# Fitting an antibody to an acidic, aromatic helical surface

How do you cover exposed aromatic side chains without stranding the carboxylates between them? That is the problem at this mostly helical site on a plasmid-related antirestriction protein from Gammaproteobacteria. The binder is an antibody Fv, numbered sequentially along each chain.

Target: MVIFTTMGQFCDDYLGGYWEYCTLSNGGAFIYPDLPQETLTLFNPHNGNEANVSCEAAGIAVCLMMYSLWSFQTESDILVDRFYQLHDYAAQHPERSAIFHLID

Starting Fv: VH: QVQLVQSGAEVKKPGASVKVSCKASGYTFRYHAIHWVRQAPGQGLEWMGYIDPYDGMPKYHQNFKDRVTMTRDTSISTAYMELSRLRSDDTAVYYCARERLHYFHPSLFDYWGQGTTVTVSS VL: DIVMSQSPSSLSASVGDRVTITCKSSQSLLDSFYGVNFLAWYQQKPGKSPKLLIYWASTRASGVPDRFSGSGSGTDFTLTISSLQPEDFATYYCQQYSNGYTFGQGTKLEIK

Computed backbone of the complex, before any changes:
């Protein structure tokens, strides 16, 4: 099962919708759901951790997990670089504590 | 191209310490954990631990945690393994090895250094 | 630690032979969340460092010839070399990376 490719596996409230694409000044990128909810409740089934986060923070958490899985599958350093570029951004994010709790 | 180059062979007496270096090139050093694996003469491979250059945090196998220190210097892209209170059964080839990505799932060693022979004899 | 047992300890074969090496783990290496087995195979030639051949039990690493294949799941795994070449005479190790890192004791493949 490719858990990192679907938001719905981490968020029971996710009902589909559009995703925003963000590029970072350090060369990284991520996507997040464009939803009306101010916060979403995410549950990571891998580690059992739960957090209430904005749509942007949800996208960051999901993309960190997806980059990790993809980097393992592709044998390319490019996705490892993307992981750490996003990780560096997440470390400065206002919701960093919730993001890092969710992804372990 | 990824390359890990280790320091030269060492001869030590019991009770001494040894510090082996592993200089990395061809990739972003702080993004890849460096593991240390040793191989006694005629024996198999034994995992000792790792250092994560991103945050400087190590993890050691229980058999070594009292005697090993793993560190890094990101300014020169170099990882170090220091083993103290050496015994004759510490005689081995010591390898550094690069892990692709250290987060979310276990990963494995895609590139290896050439090995450093450490001989412990009275 | 998860104990890894390889069989046989040594093997003599000729160029062109099909060779199989087995590896058993003391615990399942299947991660049901990711749907993969955290099992790797390495090749080591005398005086050289190990070289990754197979990961996730059955996925060949980049640059590894397709005569090398891995199979198995859970606790039982096999490395197969379909048509042995002169450069394949080496020692082969399985390694689990599900919980910590443990290597099998190795299988030495010698020319007959």
């Amino acid at each position: 099962m490719v858990i990192f490719t679907t938001m719905g596996q981490f968020c029971d409230d996710y009902l589909g919708g559009y995703w925003e694409y963000c590029t970072l000044s350090n060369g990284g990128a991520f996507i997040y759901p464009d939803l009306p909810q101010e916060t979403l409740t995410l549950f990571n089934p891998h580690n059992g951790n739960e957090a209430n986060v904005s749509c942007e923070a949800a996208g960051i958490a999901v993309c960190l997990m997806m980059y990790s899985l993809w980097s393992f599958q592709t044998e390319s350093d490019i996705l490892v670089d993307r992981f750490y570029q996003l990780h560096d951004y997440a470390a400065q994010h206002p919701e960093r504590s919730a993001i890092f709790h969710l992804i372990d | 191209q990824v390359q890990l180059v280790q320091s030269g062979a060492e001869v030590k007496k019991p009770g001494a310490s040894v510090k082996v270096s592993c200089k990395a090139s061809g990739y972003t050093f702080r993004y890849h954990a460096i593991h240390w694996v040793r191989q006694a003469p005629g024996q198999g491979l034994e995992w000792m631990g790792y250092i994560d250059p991103y945050d400087g945090m190590p993890k050691y196998h229980q058999n070594f945690k009292d005697r090993v220190t793993m560190t890094r210097d990101t300014s020169i892209s170099t990882a170090y393994m220091e083993l103290s209170r050496l015994r004759s059964d510490d005689t081995a080839v010591y390898y550094c090895a690069r892990e692709r990505l250290h987060y979310f799932h276990p990963s494995l060693f895609d590139y290896w250094g050439q090995g450093t022979t450490v001989t412990v004899s009275s | 630690d998860i104990v890894m047992s390889q069989s046989p300890s040594s093997l003599s074969a000729s160029v062109g032979d099909r060779v199989t090496i087995t590896c058993k783990s003391s615990q399942s290496l299947l991660d049901s969340f990711y749907g993969v087995n955290f099992l790797a195979w390495y090749q080591q030639k005398p005086g050289k460092s190990p070289k990754l051949l197979i990961y996730w039990a059955s996925t060949r690493a980049s640059g590894v010839p397709d005569r090398f294949s891995g199979s198995g799941s859970g606790t039982d795994f096999t490395l197969t070399i379909s048509s042995l070449q002169p450069e394949d005479f080496a020692t082969y190790y399985c390694q689990q990376y599900s919980n910590g890192y443990t290597f099998g004791q190795g299988t030495k493949l010698e020319i007959k």

Every structure and effect here comes from comparing computed models, not from measurement. Each mutant is built on the best design so far, the template, and judged against it.

## The rim and the acidic patch

Light-chain F33→V shrinks a ring that rests against target P45 and H46. The mutant is predicted to bind about as strongly as the template, which stays. Valine reaches both residues too, so a smaller group seems sufficient here.

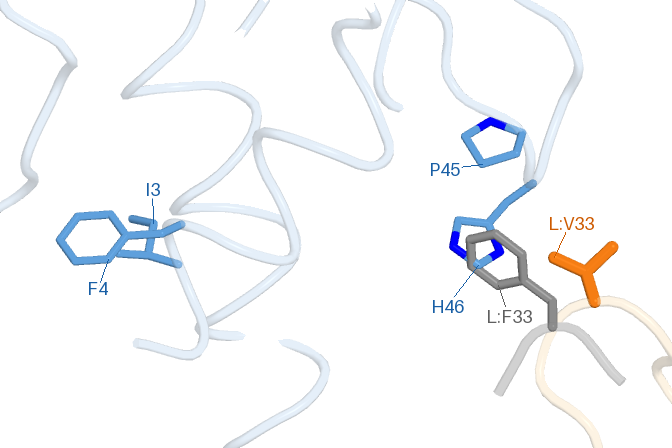
Light-chain F33→V near target P45 and H46, with the old side chain gray, the new one orange and target residues blue. The close-ups each come from a single predicted structure, whose polar contacts are dashed; the text follows the consensus of the predictions, so the two can differ.

Heavy-chain R100→Y replaces an arginine that lies against target S71, E75 and V80, hydrogen-bonds to the E75 backbone and forms a salt bridge with D77. Predicted verdict: much worse. The model cannot place this mutant reliably, plausibly because neutral tyrosine offers the acidic patch no countercharge.

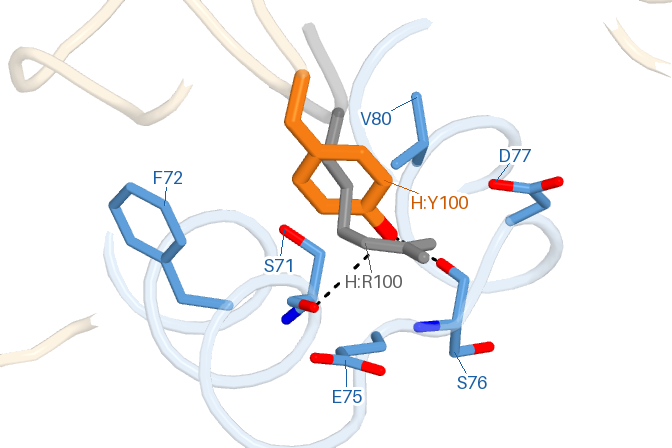
Heavy-chain R100→Y beside target S71, E75, D77 and V80.

Heavy-chain L108→P alters a contact with target F72. The modelled grip is about the same, and leucine stays. Proline makes no lasting contact, but other binder residues still surround F72, which may cushion the loss.

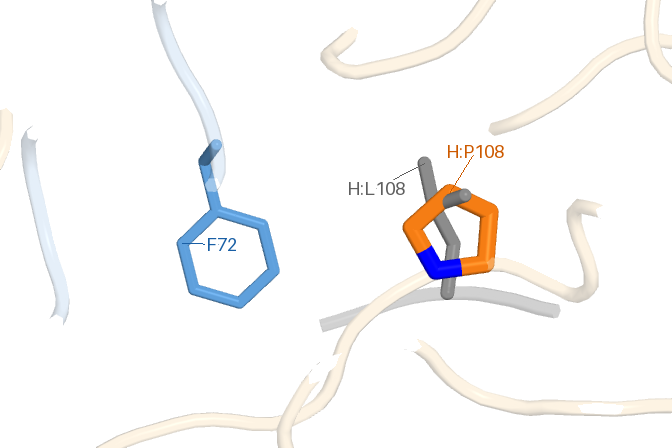
Heavy-chain L108→P beside target F72.

## Around target Y84

Heavy-chain R30→K and Y31→M come together; the arginine pairs with target D88, and the tyrosine leans on D81 and Y84. This mutant is predicted to bind far more weakly than the template. No dependable pose emerges, so the cause could be lysine's shorter reach, the missing ring or both.

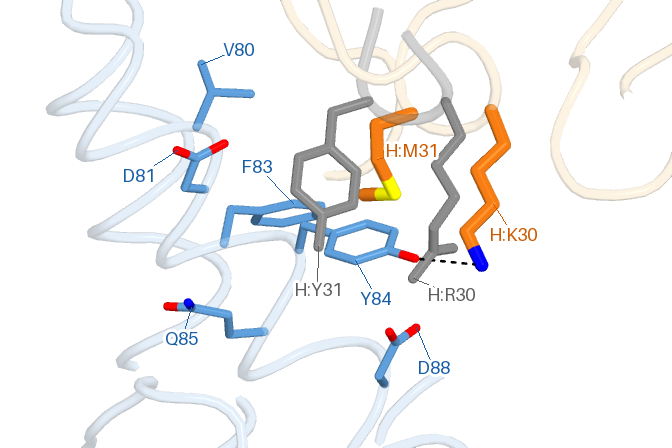
Heavy-chain R30→K and Y31→M near target D81, Y84 and D88.

Heavy-chain Y54→H changes a ring that sits against target Y84 and hydrogen-bonds to H87 and D88. Computed binding worsens. Histidine keeps the Y84 contact but makes neither hydrogen bond, probably because it cannot reach as far as the tyrosine hydroxyl.

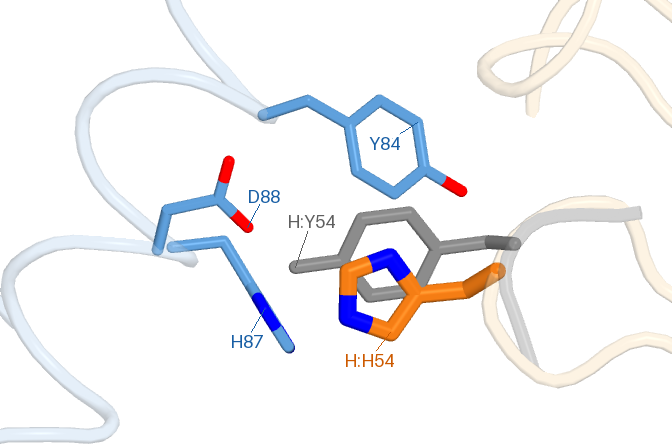
Heavy-chain Y54→H with target Y84, H87 and D88.

Heavy-chain L101→G removes a side chain nestled among target S68, V80, F83 and Y84, while light-chain F33→Y adds a hydroxyl to the ring touching target P45 and H46. The predicted grip tightens, and this becomes the template. Glycine only grazes target S71 and V80, the tyrosine keeps H46, and heavy-chain R100 moves its salt bridge from target D77 to E75. A more flexible loop may settle differently, but neither swap can be credited alone.

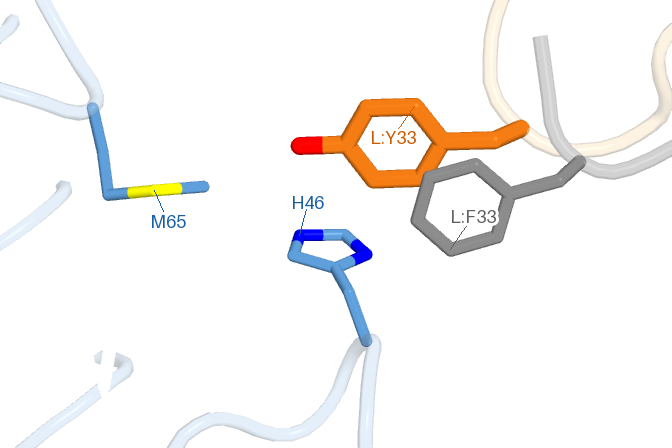
Light-chain F33→Y near target H46 and M65, with the old binder laid onto the new pose.

Heavy-chain Y31→V and Y103→R replace two tyrosines: the first touches target D81 and Y84, while the second touches F83, Y84 and H87 and hydrogen-bonds to H87. The mutant is expected to bind far less strongly. Valine meets target V80 and Y84, and the arginine's backbone bonds to Y84. Lost aromatic packing is a likely cause, though the two swaps cannot be separated.

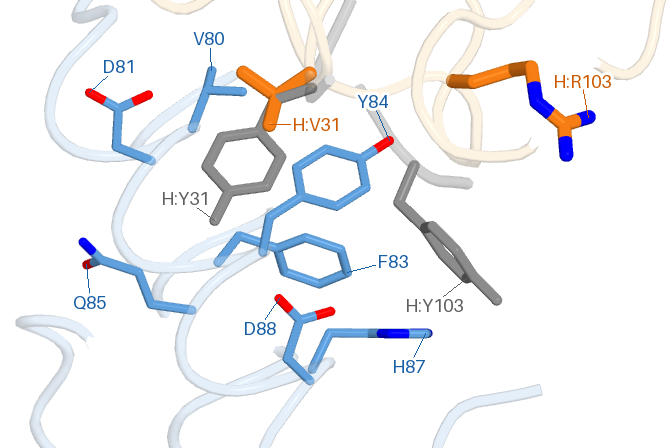
Heavy-chain Y31→V and Y103→R around target V80, D81, F83, Y84 and H87.

## CDR-L1 and CDR-H3

Light-chain Y33→N takes away the ring lying on target H46. Predicted verdict: steady, and tyrosine stays. Asparagine finds no stable partner, suggesting that this rim contact contributes little in this template.

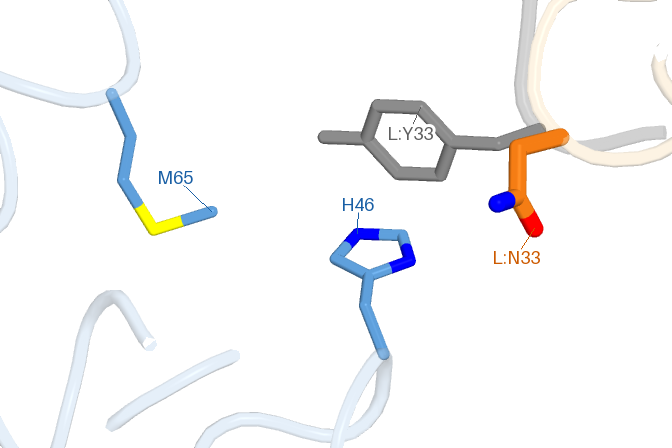
Light-chain Y33→N near target H46 and M65.

Heavy-chain R100→L removes the charge paired with target E75, and light-chain Y33→F trims the ring on target H46. The modelled grip loosens sharply, with no trustworthy pose. Since light-chain position 33 has just tolerated a bigger change, and the other heavy-chain R100 replacement also fares badly, the lost arginine is the likelier cause.

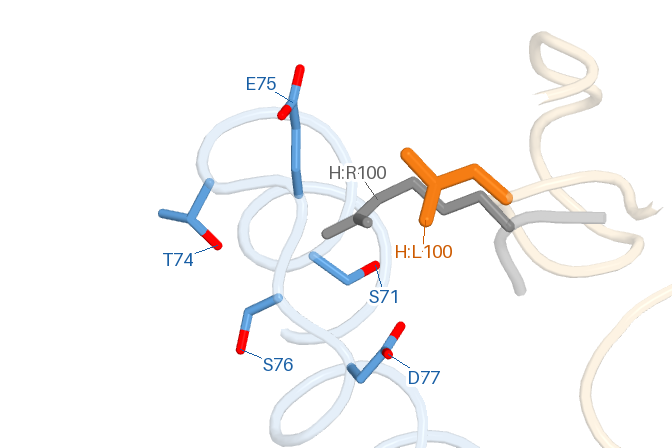
Heavy-chain R100→L beside target E75 and D77.

Heavy-chain F104→K puts a charge where a ring contacts target S68, F83 and I103. The mutant is predicted to bind more strongly and becomes the template. Lysine still lies along F83 and hydrogen-bonds to the I103 backbone, while heavy-chain H102 gains contacts with target S68, S71 and F83. Lysine probably suits this boundary because its stem can pack while its amine reaches polar atoms.

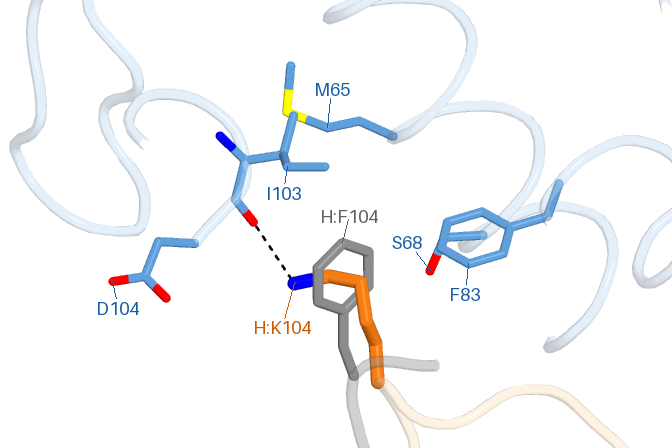
Heavy-chain F104→K among target S68, F83, I103 and D104.

Heavy-chain G101→N and K104→F change a glycine that skims target V80 and the lysine engaging target F83 and I103. Computed verdict: worse. Asparagine also just skims V80, phenylalanine contacts target M65, S68, F83 and I103, and heavy-chain H102 lets go of S68 and F83. Undoing the lysine swap could explain this, leaving asparagine's role unclear.

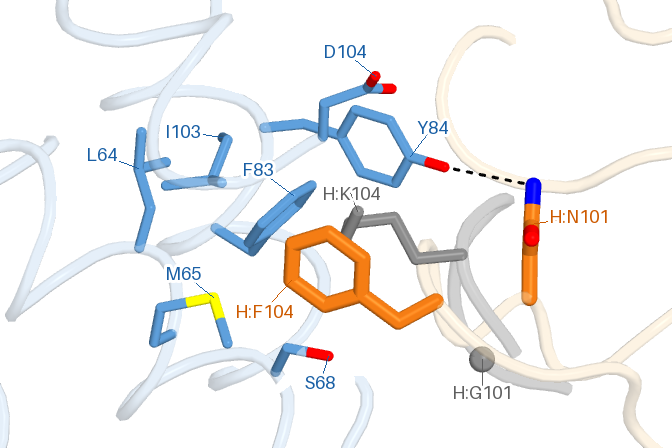
Heavy-chain G101→N and K104→F near target M65, S68, F83 and I103.

Light-chain Y33→V shortens the side chain against target H46. The predicted grip loosens. Valine still touches H46, and heavy-chain K104 gains a salt bridge to target D104, but heavy-chain H102 loses its hold on target S68 and S71. Valine is tolerated in the starting design, so the cost here may be indirect and depend on how CDR-H3 now sits.

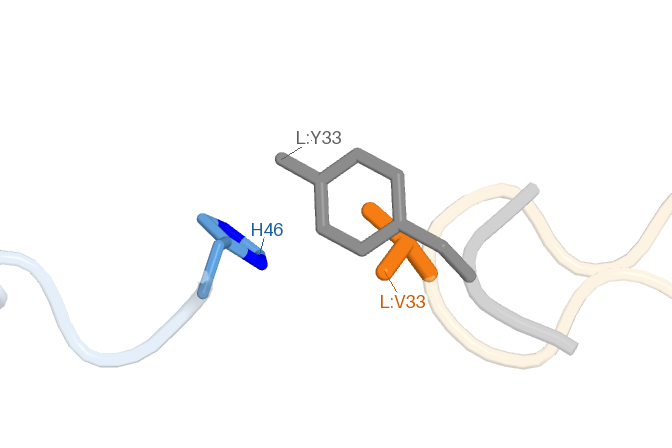
Light-chain Y33→V beside target H46.

## The heavy-chain loops along the target helices

Heavy-chain Y27→V replaces a residue that only brushes target D77. This mutant is predicted to bind less strongly than the template. Valine brushes D77 too, so the contacts do not explain the drop.

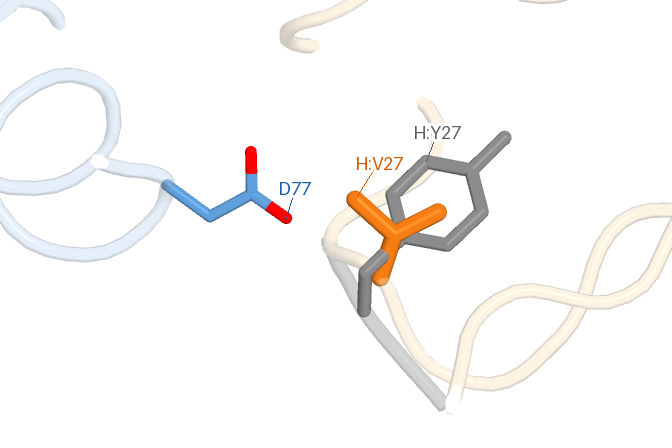
Heavy-chain Y27→V near target D77.

Heavy-chain G101→F puts a large ring where glycine scarcely reaches target V80. Predicted binding improves, and the swap joins the template. Phenylalanine settles among target S68, V80, F83 and Y84, and the pose shifts. Heavy-chain R100 gains a hydrogen bond to the target F72 backbone, while heavy-chain R30 loses its salt bridge to target D88 and heavy-chain Y54 its bond to target H87. Covering this largely hydrophobic patch apparently outweighs those losses.

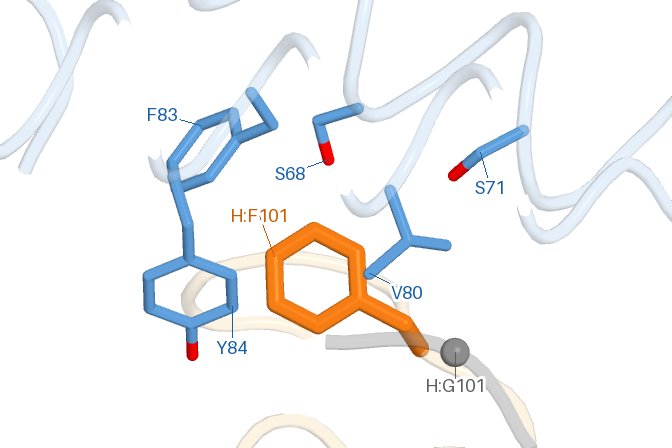
Heavy-chain G101→F among target S68, V80, F83 and Y84.

Heavy-chain Y31→R exchanges the ring spanning target V80, D81 and Y84 for a cation. The modelled grip loosens. Arginine keeps touching D81 and Y84 and forms a salt bridge with D81, but V80 drops away and heavy-chain T28 loses its hydrogen bond to target D81. The ion pair seems not to repay what it displaces.

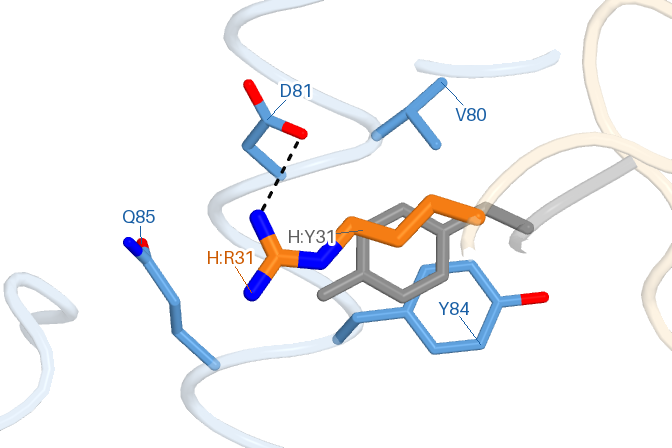
Heavy-chain Y31→R with target V80, D81 and Y84.

Heavy-chain K104→L replaces a lysine that, in the current pose, lies against target D104 and forms a salt bridge with it. The mutant is expected to bind far more weakly. Leucine makes only glancing contact with target M65, S68 and I103, supporting the idea that the charged tip matters here.

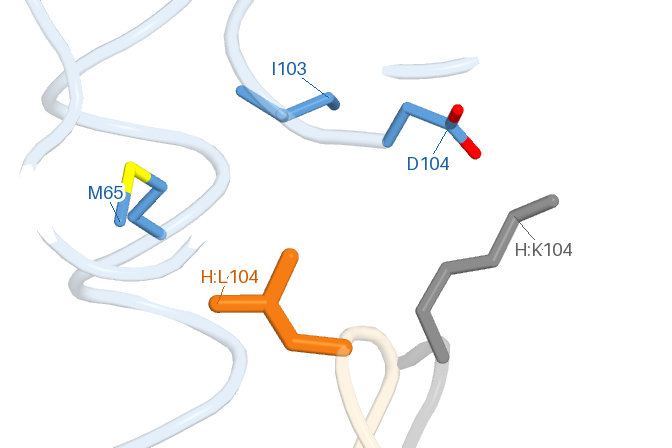
Heavy-chain K104→L near target M65, I103 and D104.

Heavy-chain H32→R lengthens a residue that hardly reaches target D77 and V80. Predicted verdict: steady, so histidine stays. Arginine pairs with D77 and rests on V80, but perhaps adds little because heavy-chain R98 already serves that carboxylate.

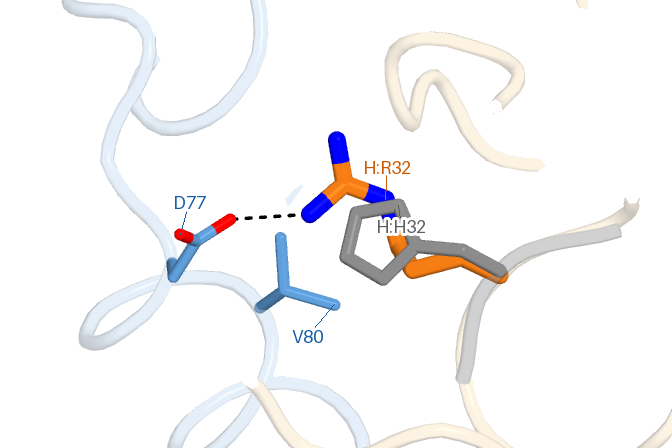
Heavy-chain H32→R beside target D77 and V80.

## The whole interface

The best design carries heavy-chain L101→F (by way of glycine), heavy-chain F104→K and light-chain F33→Y. It is predicted to bind far better than the starting Fv, with a confidently modelled interface.

Final Fv: VH: QVQLVQSGAEVKKPGASVKVSCKASGYTFRYHAIHWVRQAPGQGLEWMGYIDPYDGMPKYHQNFKDRVTMTRDTSISTAYMELSRLRSDDTAVYYCARERFHYKHPSLFDYWGQGTTVTVSS VL: DIVMSQSPSSLSASVGDRVTITCKSSQSLLDSYYGVNFLAWYQQKPGKSPKLLIYWASTRASGVPDRFSGSGSGTDFTLTISSLQPEDFATYYCQQYSNGYTFGQGTKLEIK

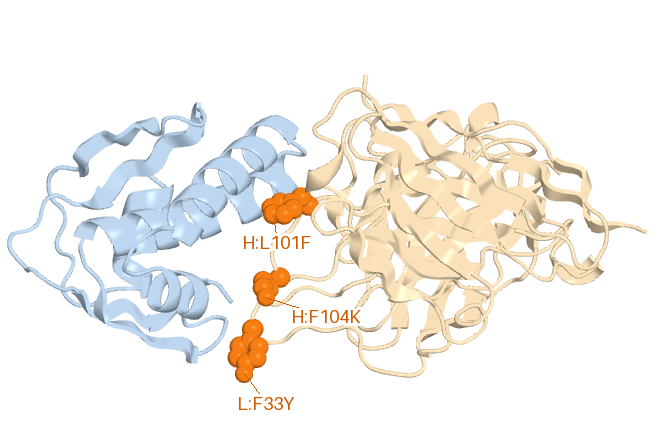
The final complex, with the target pale blue, the binder pale orange and side chains that differ from the start as orange spheres.

The predictions favor an aromatic center flanked by well-placed positive charges. In the center, heavy-chain F101 covers target S68, V80, F83 and Y84, supported by tyrosines at heavy-chain positions 31, 54 and 103. On the flanks, heavy-chain R100 meets target E75 and heavy-chain K104 meets target D104. Heavy-chain R98 on target D77, and light-chain Y55 and W56 on target F72, also belong to the interface, though no swap tests them.

The models argue against uncharged replacements at heavy-chain 100 or 104, and against giving up the heavy-chain tyrosines, even the peripheral Y27. Heavy-chain 32 and 108 look more forgiving, while tolerance at light-chain 33 depends on the template. Avoid adding a cation merely because a carboxylate is nearby: arginines at heavy-chain 31 and 32 both form salt bridges, and neither improves predicted binding.